# Mutating a nanobody against a bacterial DUF488 protein

The target was a bacterial DUF488 domain-containing protein, and the binder was a nanobody of 125 residues. Every structure described here, and every gain, loss or tie in binding, was computed rather than measured.

Target sequence: MSKIKIAIQRAYDAPAEEEESFRVLVDRLWPRGLKKENLELDFWAKDISPSAEVRKKYHSHPDDFAAFKKSYLKELESNPNLDFLTKELGKHKRIILLYASKDKEHNNAVVLKEFLEKKMG

Starting nanobody: QVQLVESGGGLVQAGGSLRLACIASGRTSLLKISAWFRQAPGKEREFVAAILLNDGDAYYGESVKGRFTISRDNAKNTVYLQMNRLKPEDTAVYFCAADYVTTFGPADPGEYDFWGQGTQVTVSS

The predicted pose of the binder on its target:
Amino acid sequence: MSKIKIAIQRAYDAPAEEEESFRVLVDRLWPRGLKKENLELDFWAKDISPSAEVRKKYHSHPDDFAAFKKSYLKELESNPNLDFLTKELGKHKRIILLYASKDKEHNNAVVLKEFLEKKMG
Amino acid sequence: QVQLVESGGGLVQAGGSLRLACIASGRTSLLKISAWFRQAPGKEREFVAAILLNDGDAYYGESVKGRFTISRDNAKNTVYLQMNRLKPEDTAVYFCAADYVTTFGPADPGEYDFWGQGTQVTVSS
């Protein structure tokens, strides 16, 4: 595959000045207060997001991002939507993964970006 | 704010063909996906076909695969459903649907915000 550039951005933040990107929301739930027409979203990949079980466990132990990352990576390795997602992403030179969390360093988009770079890189 | 209007429905003998059209108006430049669903009396709404408006990739329900073809003409804001080798089981109201966002589940009617009023297709034996 050609090298693909994957970035992450919080959905509530102003869009980057970059153009010609494929914008993918990677949360299970729609960000509260945002309308589809205002987000400029191309794809909502909600079924690639962490399971309710993984999210609940992390919510109970928010200081343990390493455990969250390990669990989410395991789910990603067997996710039945992975092939479809990588096919769609591979059509584009630049991808932006959107997420709603206020924690810019410890969230599902960070984990997914690392996974996709290894898988598609 | 998108309005969808279906046309091309009618009565046709088994083995025949029909072509449905779905014309979109309003804020159509944001549409990413369009689909056809159908509903026969007393049955649940069934996925027929979907098309990605940016590149034309298409998806089909198992019962219509090989017989129906979905296509688009973005300049006319129109999506077509070519229905060949029609069977009495294809009799239904056919609905056009569309959305501003693509998901993994193009067959899920809950993923579409915009719907037409439907057009009747009746296939006689």

Residues are numbered sequentially along each chain, not by an antibody scheme. In the starting design, the nanobody's third binding loop, CDR3, lay along the target loop from Leu41 to Ala45 and reached the helices beside it. Salt bridges surrounded this largely hydrophobic patch. In CDR3, Asp99 and Asp113 paired with target Lys36, and Glu111 with target Lys46. CDR2 paired Asp55 and Asp57 with target Lys91, while CDR1 rested against target Glu37 and Asp42.

Each mutant was made from the best design so far, called the reference, and compared with it. The starting design was the first reference.

Mutant 1. Tyrosine 59 to lysine replaced a CDR2 ring that rested on target Phe84. This mutation in the binder was predicted to leave binding about as it was. The lysine made no lasting contact with the target, which suggested that the ring's packing had contributed little. The reference kept its tyrosine.

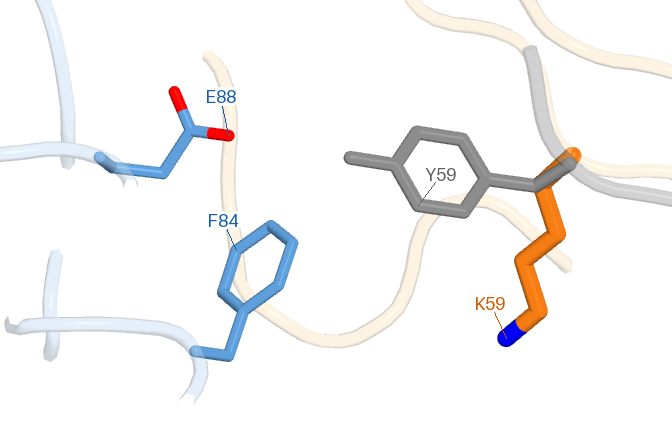
Tyrosine 59 to lysine beside target Phe84 and Glu88, with the old side chain in gray, the new one in orange and target residues in blue. Throughout, dashed lines are the polar contacts of just the one model drawn; the text counts only contacts that most of the models share.

Mutant 2. Leucine 52 to tyrosine enlarged a CDR2 residue that only grazed target Glu88 and Lys91. Predicted binding by this mutant trailed that of the reference, and the mutation was dropped. The complex could not be modelled reliably, so there were no new contacts to inspect. The longer, rigid side chain may have lacked room.

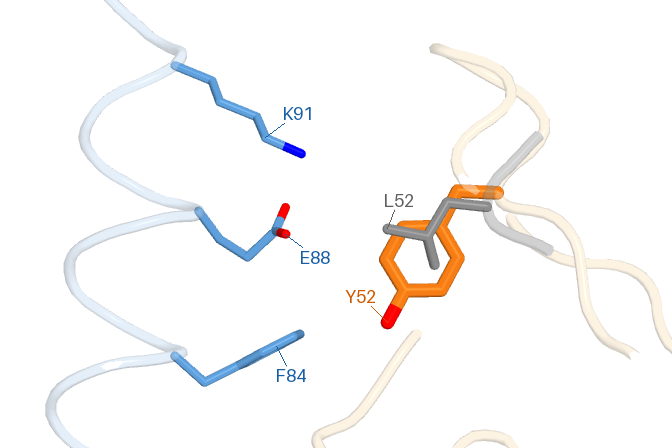
Leucine 52 to tyrosine, with target Phe84, Glu88 and Lys91.

Mutant 3. Threonine 103 to tyrosine changed a CDR3 residue in light contact with target Phe43 and Trp44. The verdict on this mutant was that it was expected to bind far worse, and it was discarded. Its placement on the target was uncertain. One possibility was that a large ring disturbed the loop between Thr102 and Phe104, both of which packed on the target.

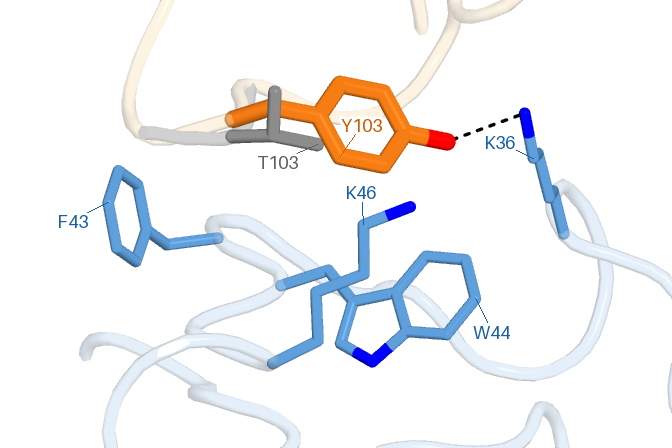
Threonine 103 to tyrosine, with target Lys36, Phe43, Trp44 and Lys46.

Mutant 4. Tyrosine 100 to tryptophan enlarged the CDR3 ring that lay against target Lys36 and Glu37. In simulations of the complex, the mutant was predicted to bind less favorably than the reference, which stayed unchanged. No dependable structure emerged, but the fused rings of tryptophan may have been too broad for this spot on the target helix.

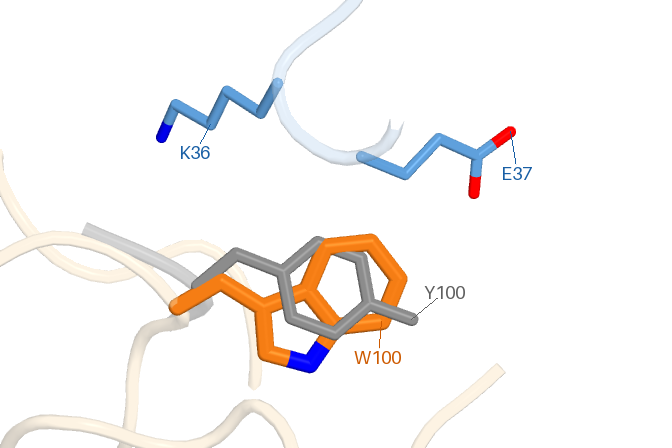
Tyrosine 100 to tryptophan, with target Lys36 and Glu37.

Mutant 5. Arginine 27 to tyrosine replaced a flexible, positive CDR1 side chain that leaned on target Glu37. Checked in silico, it looked like a downgrade, and the arginine stayed. The modelling did not settle on a bound arrangement, so this mutant alone could not distinguish the loss of a charge from the addition of a stiff ring.

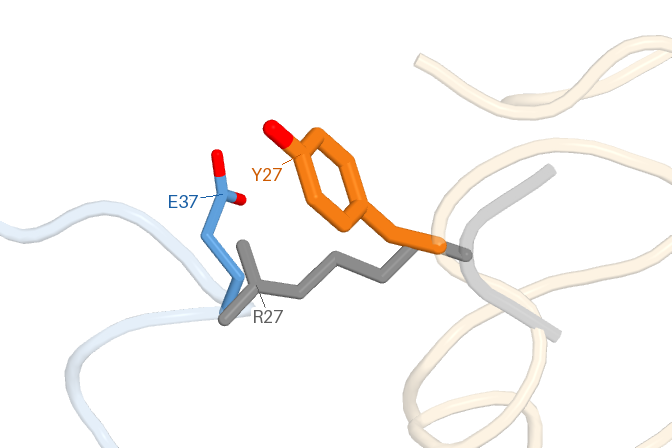
Arginine 27 to tyrosine, with target Glu37.

Mutant 6. Threonine 102 to isoleucine altered a CDR3 residue that touched target Phe43 and formed backbone-to-backbone hydrogen bonds with target Asp42 and Trp44. In the predictions, the change seemed to help, and this mutant became the reference. Ile102 kept the same bonds and the same packing partner. Both amino acids branch at the beta carbon, which suits an extended backbone, so isoleucine probably preserved the pairing while offering Phe43 a more hydrophobic surface.

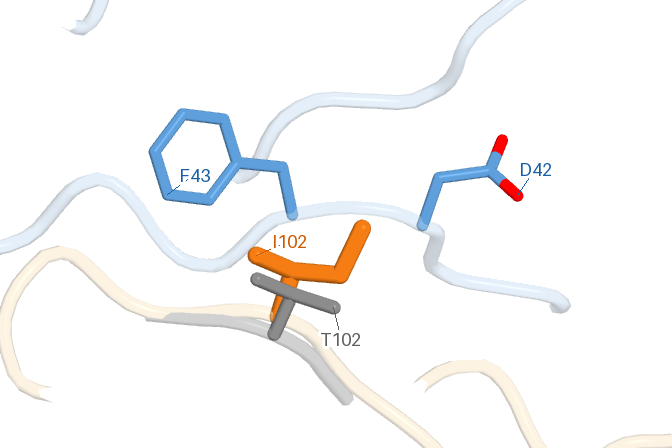
Threonine 102 to isoleucine, with target Asp42 and Phe43.

Mutant 7. Phenylalanine 104 to leucine removed a CDR3 ring from a pocket lined by target Phe43, Ala45, Asp47, Ile48, Asn81, Phe84 and Leu85. The mutation was predicted to weaken binding and was not kept. Leucine reached the same residues, though elsewhere a salt bridge that binder Arg27 made with target Glu37 in the reference was lost. The smaller side chain probably filled the pocket less snugly and gave up aromatic interactions with its phenylalanines.

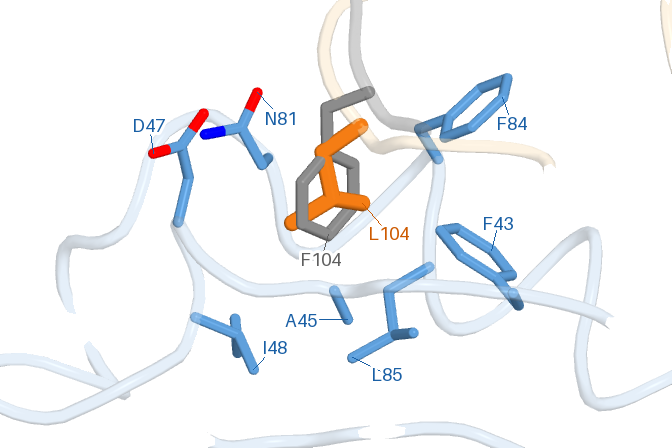
Phenylalanine 104 to leucine, with target Phe43, Ala45, Asp47, Ile48, Asn81, Phe84 and Leu85.

Mutant 8. Phenylalanine 104 to aspartate put a short, acidic side chain in place of the ring in that same pocket. Computed binding fell short of the reference, so Phe104 remained. The aspartate hydrogen-bonded to the backbone of target Lys46, Asp47 and Ile48, but no longer reached Asn81, Phe84 or Leu85, and it sat near the like charge of Asp47. Binder Arg27 again lost its salt bridge. The new bonds apparently could not repay the lost hydrophobic packing and the repulsion.

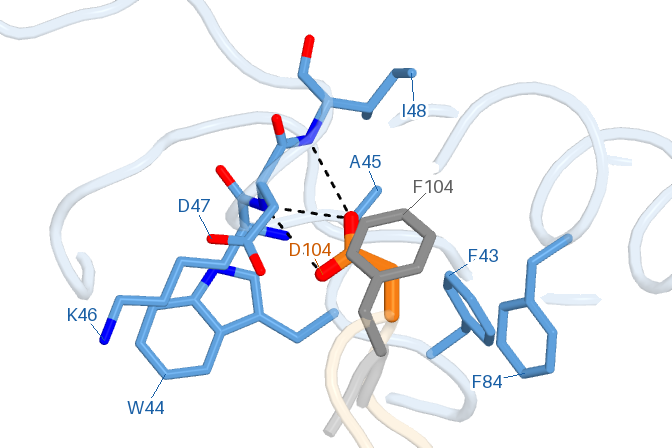
Phenylalanine 104 to aspartate, with target Phe43 through Ile48 and Phe84.

Mutant 9. Threonine 103 to aspartate added a charge where the reference brushed target Phe43, Trp44 and Phe84. The upshot was much poorer predicted binding, and the threonine stayed. There was no trustworthy structure to explain it. Since both a large ring and a small acid fared badly here, bulk could not be the whole story. Threonine's branched shape may have supported the loop's conformation.

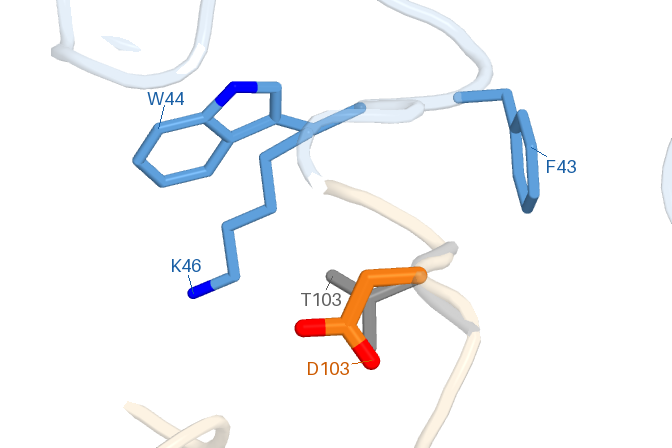
Threonine 103 to aspartate, with target Phe43, Trp44 and Lys46.

Mutant 10. Tyrosine 100 to phenylalanine took the hydroxyl off the ring lying against target Lys36 and Glu37. In the simulated complex, the mutant was predicted to bind about as favorably as the reference, which was retained. Phe100 still touched Glu37 but no longer Lys36. Together with the tryptophan result, this suggested that ring size mattered more than the hydroxyl.

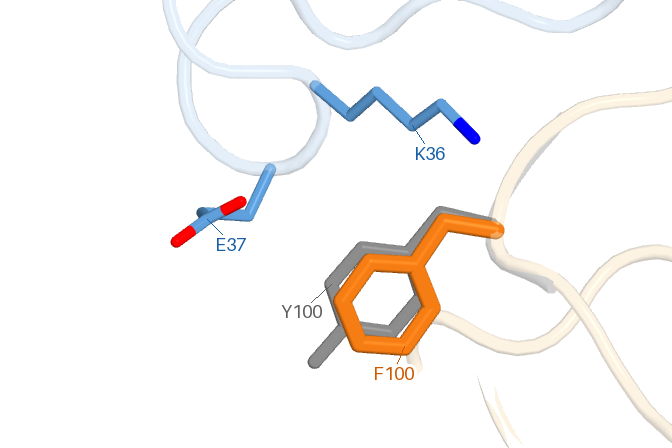
Tyrosine 100 to phenylalanine, with target Lys36 and Glu37.

Mutant 11. Valine 101 to leucine lengthened a CDR3 side chain nestled among target Lys36, Leu41, Phe43 and Trp44. Tested computationally, it looked like a large downgrade and was set aside. The mutant could not be placed on the target with confidence. Leucine is a carbon larger and branches farther from the backbone, which a closely fitted site might not tolerate despite the similar chemistry.

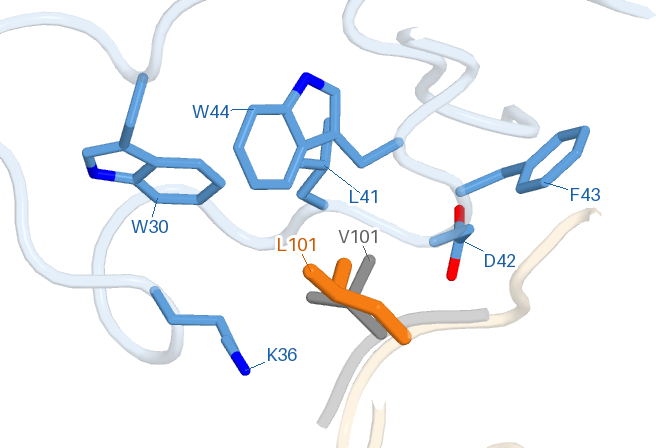
Valine 101 to leucine, with target Trp30, Lys36 and Leu41 through Trp44.

Mutant 12. Proline 106 to isoleucine changed a CDR3 residue that had no persistent contact with the target. The change seemed to help predicted binding greatly, and this mutant, carrying Ile102 and Ile106, became the reference. Ile106 made no persistent contact either, and binder Lys32 lost its salt bridge with target Asp42, so the contacts did not explain the gain. Removing proline's backbone constraint may have let the loop settle more comfortably.

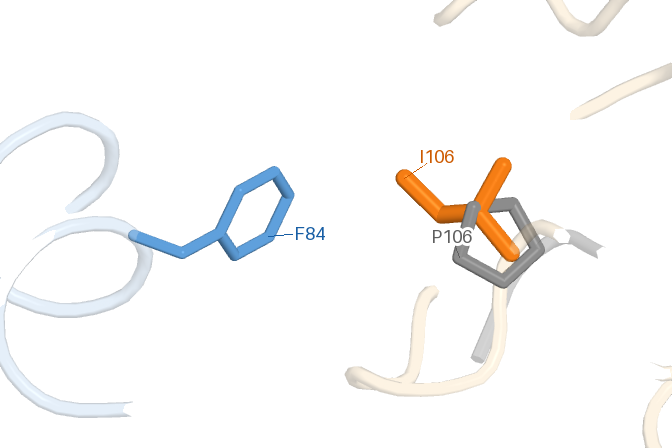
Proline 106 to isoleucine, with target Phe84.

Mutant 13. Aspartate 108 to asparagine neutralized a CDR3 residue that did not steadily engage the target. The mutation left modelled binding essentially unchanged and was not carried forward. Asparagine also stayed clear of the target, so the charge here probably mattered little to the interface.

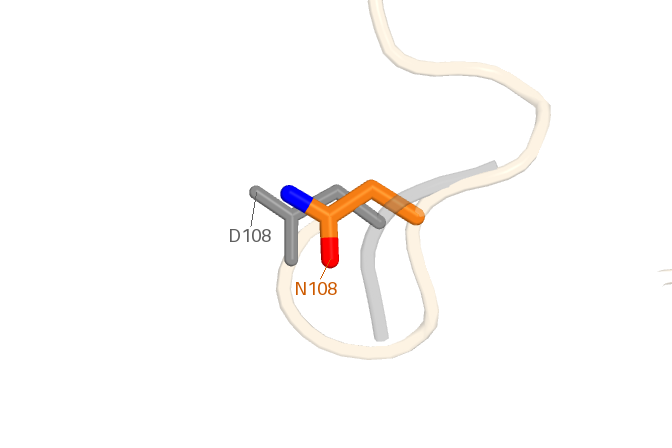
Aspartate 108 to asparagine, with no target residue near enough to be drawn.

Mutant 14. Phenylalanine 104 to isoleucine exchanged the ring that spanned the pocket between target Phe43, Ile48 and Phe84 for a beta-branched side chain. Predicted binding lagged behind that of the reference, which kept Phe104. Isoleucine touched only target Phe43, Asn81 and Phe84, although binder Lys32 regained its salt bridge with target Asp42. As with leucine and aspartate, the likely cost was an incompletely filled pocket.

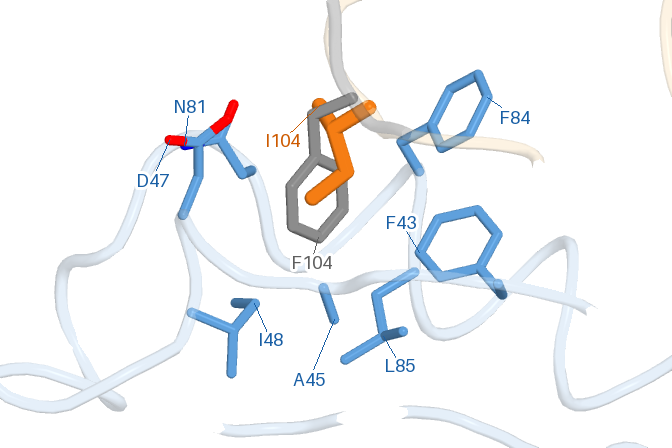
Phenylalanine 104 to isoleucine, with target Phe43, Ala45, Asp47, Ile48, Asn81, Phe84 and Leu85.

Mutant 15. Arginine 27 to leucine removed the charge from the CDR1 side chain resting on target Glu37. As it turned out, this mutant was expected to bind about the same, and the reference stood. Leucine had no stable contact with the target. The arginine's charge and contact thus seemed dispensable, and the earlier loss with tyrosine more likely came from the ring itself.

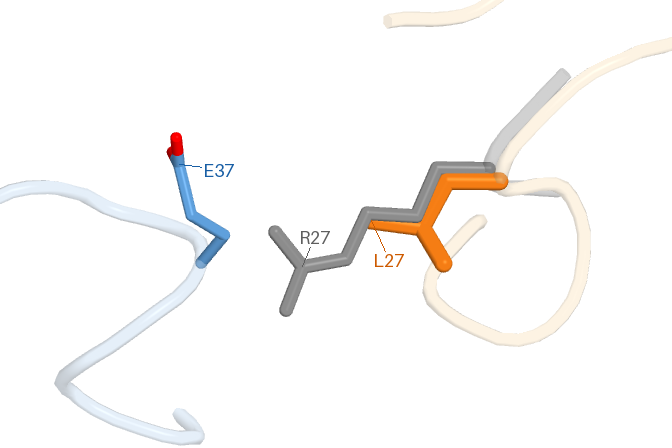
Arginine 27 to leucine, with target Glu37.

Mutant 16. Aspartate 57 to glutamate lengthened a CDR2 acid that, in the reference, formed salt bridges with target Lys87 and Lys91 while lying near the like-charged Glu88. The change seemed to do little to computed binding and was not adopted. Glutamate kept the same partners. Elsewhere, binder Lys32 regained its bridge to target Asp42, while target Glu88 lost both an unfavorable approach by binder Asp55 and a hydrogen bond from binder Tyr59. These shifts may have been minor or may have cancelled out.

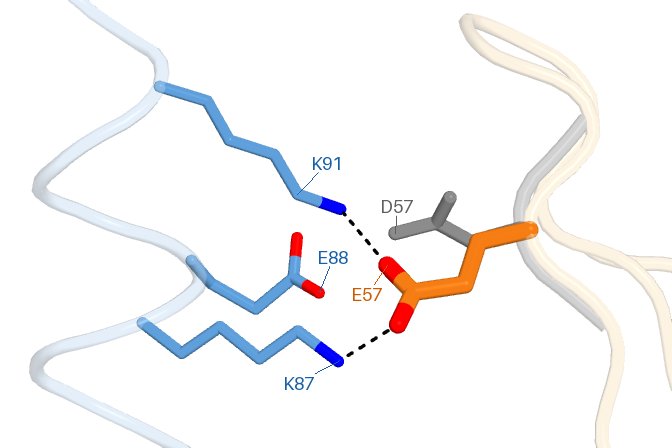
Aspartate 57 to glutamate, with target Lys87, Glu88 and Lys91.

The best design overall was mutant 12, which combined threonine 102 to isoleucine with proline 106 to isoleucine. It was predicted to bind far better than the starting nanobody, and its interface was modelled with confidence.

Final nanobody: QVQLVESGGGLVQAGGSLRLACIASGRTSLLKISAWFRQAPGKEREFVAAILLNDGDAYYGESVKGRFTISRDNAKNTVYLQMNRLKPEDTAVYFCAADYVITFGIADPGEYDFWGQGTQVTVSS

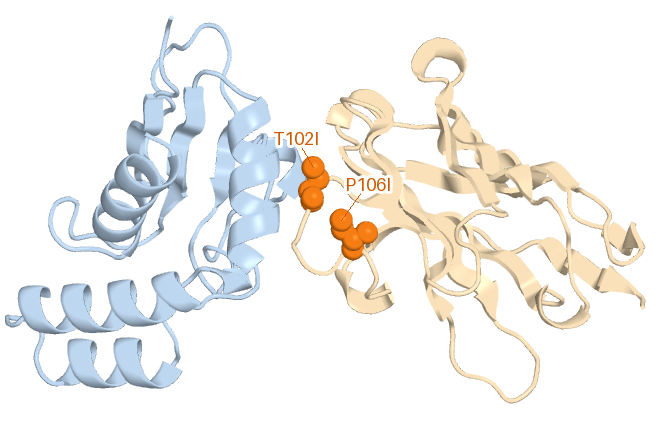
The whole final complex, with the target in pale blue, the binder in pale orange and the mutated side chains Ile102 and Ile106 as orange spheres.

Against this target, the predictions favored a closely fitted, largely hydrophobic CDR3. They preferred a single aromatic ring at binder position 100, a compact valine at 101, and isoleucine at 102, with its backbone paired to target Asp42 and Trp44. At 104 they preferred phenylalanine, seated in the pocket around target Phe43, Ile48 and Phe84. They also favored threonine at 103 and isoleucine at 106, which made little or no contact and may have acted through loop shape.

Around that core, the best design kept acidic side chains facing target Lys36, Lys46, Lys87 and Lys91, while the mutations tried at binder positions 57, 59 and 108 made little predicted difference. The predictions argued against tyrosine at 27 or 52, tryptophan at 100 and smaller side chains at 104, and most strongly against leucine at 101 and tyrosine or aspartate at 103.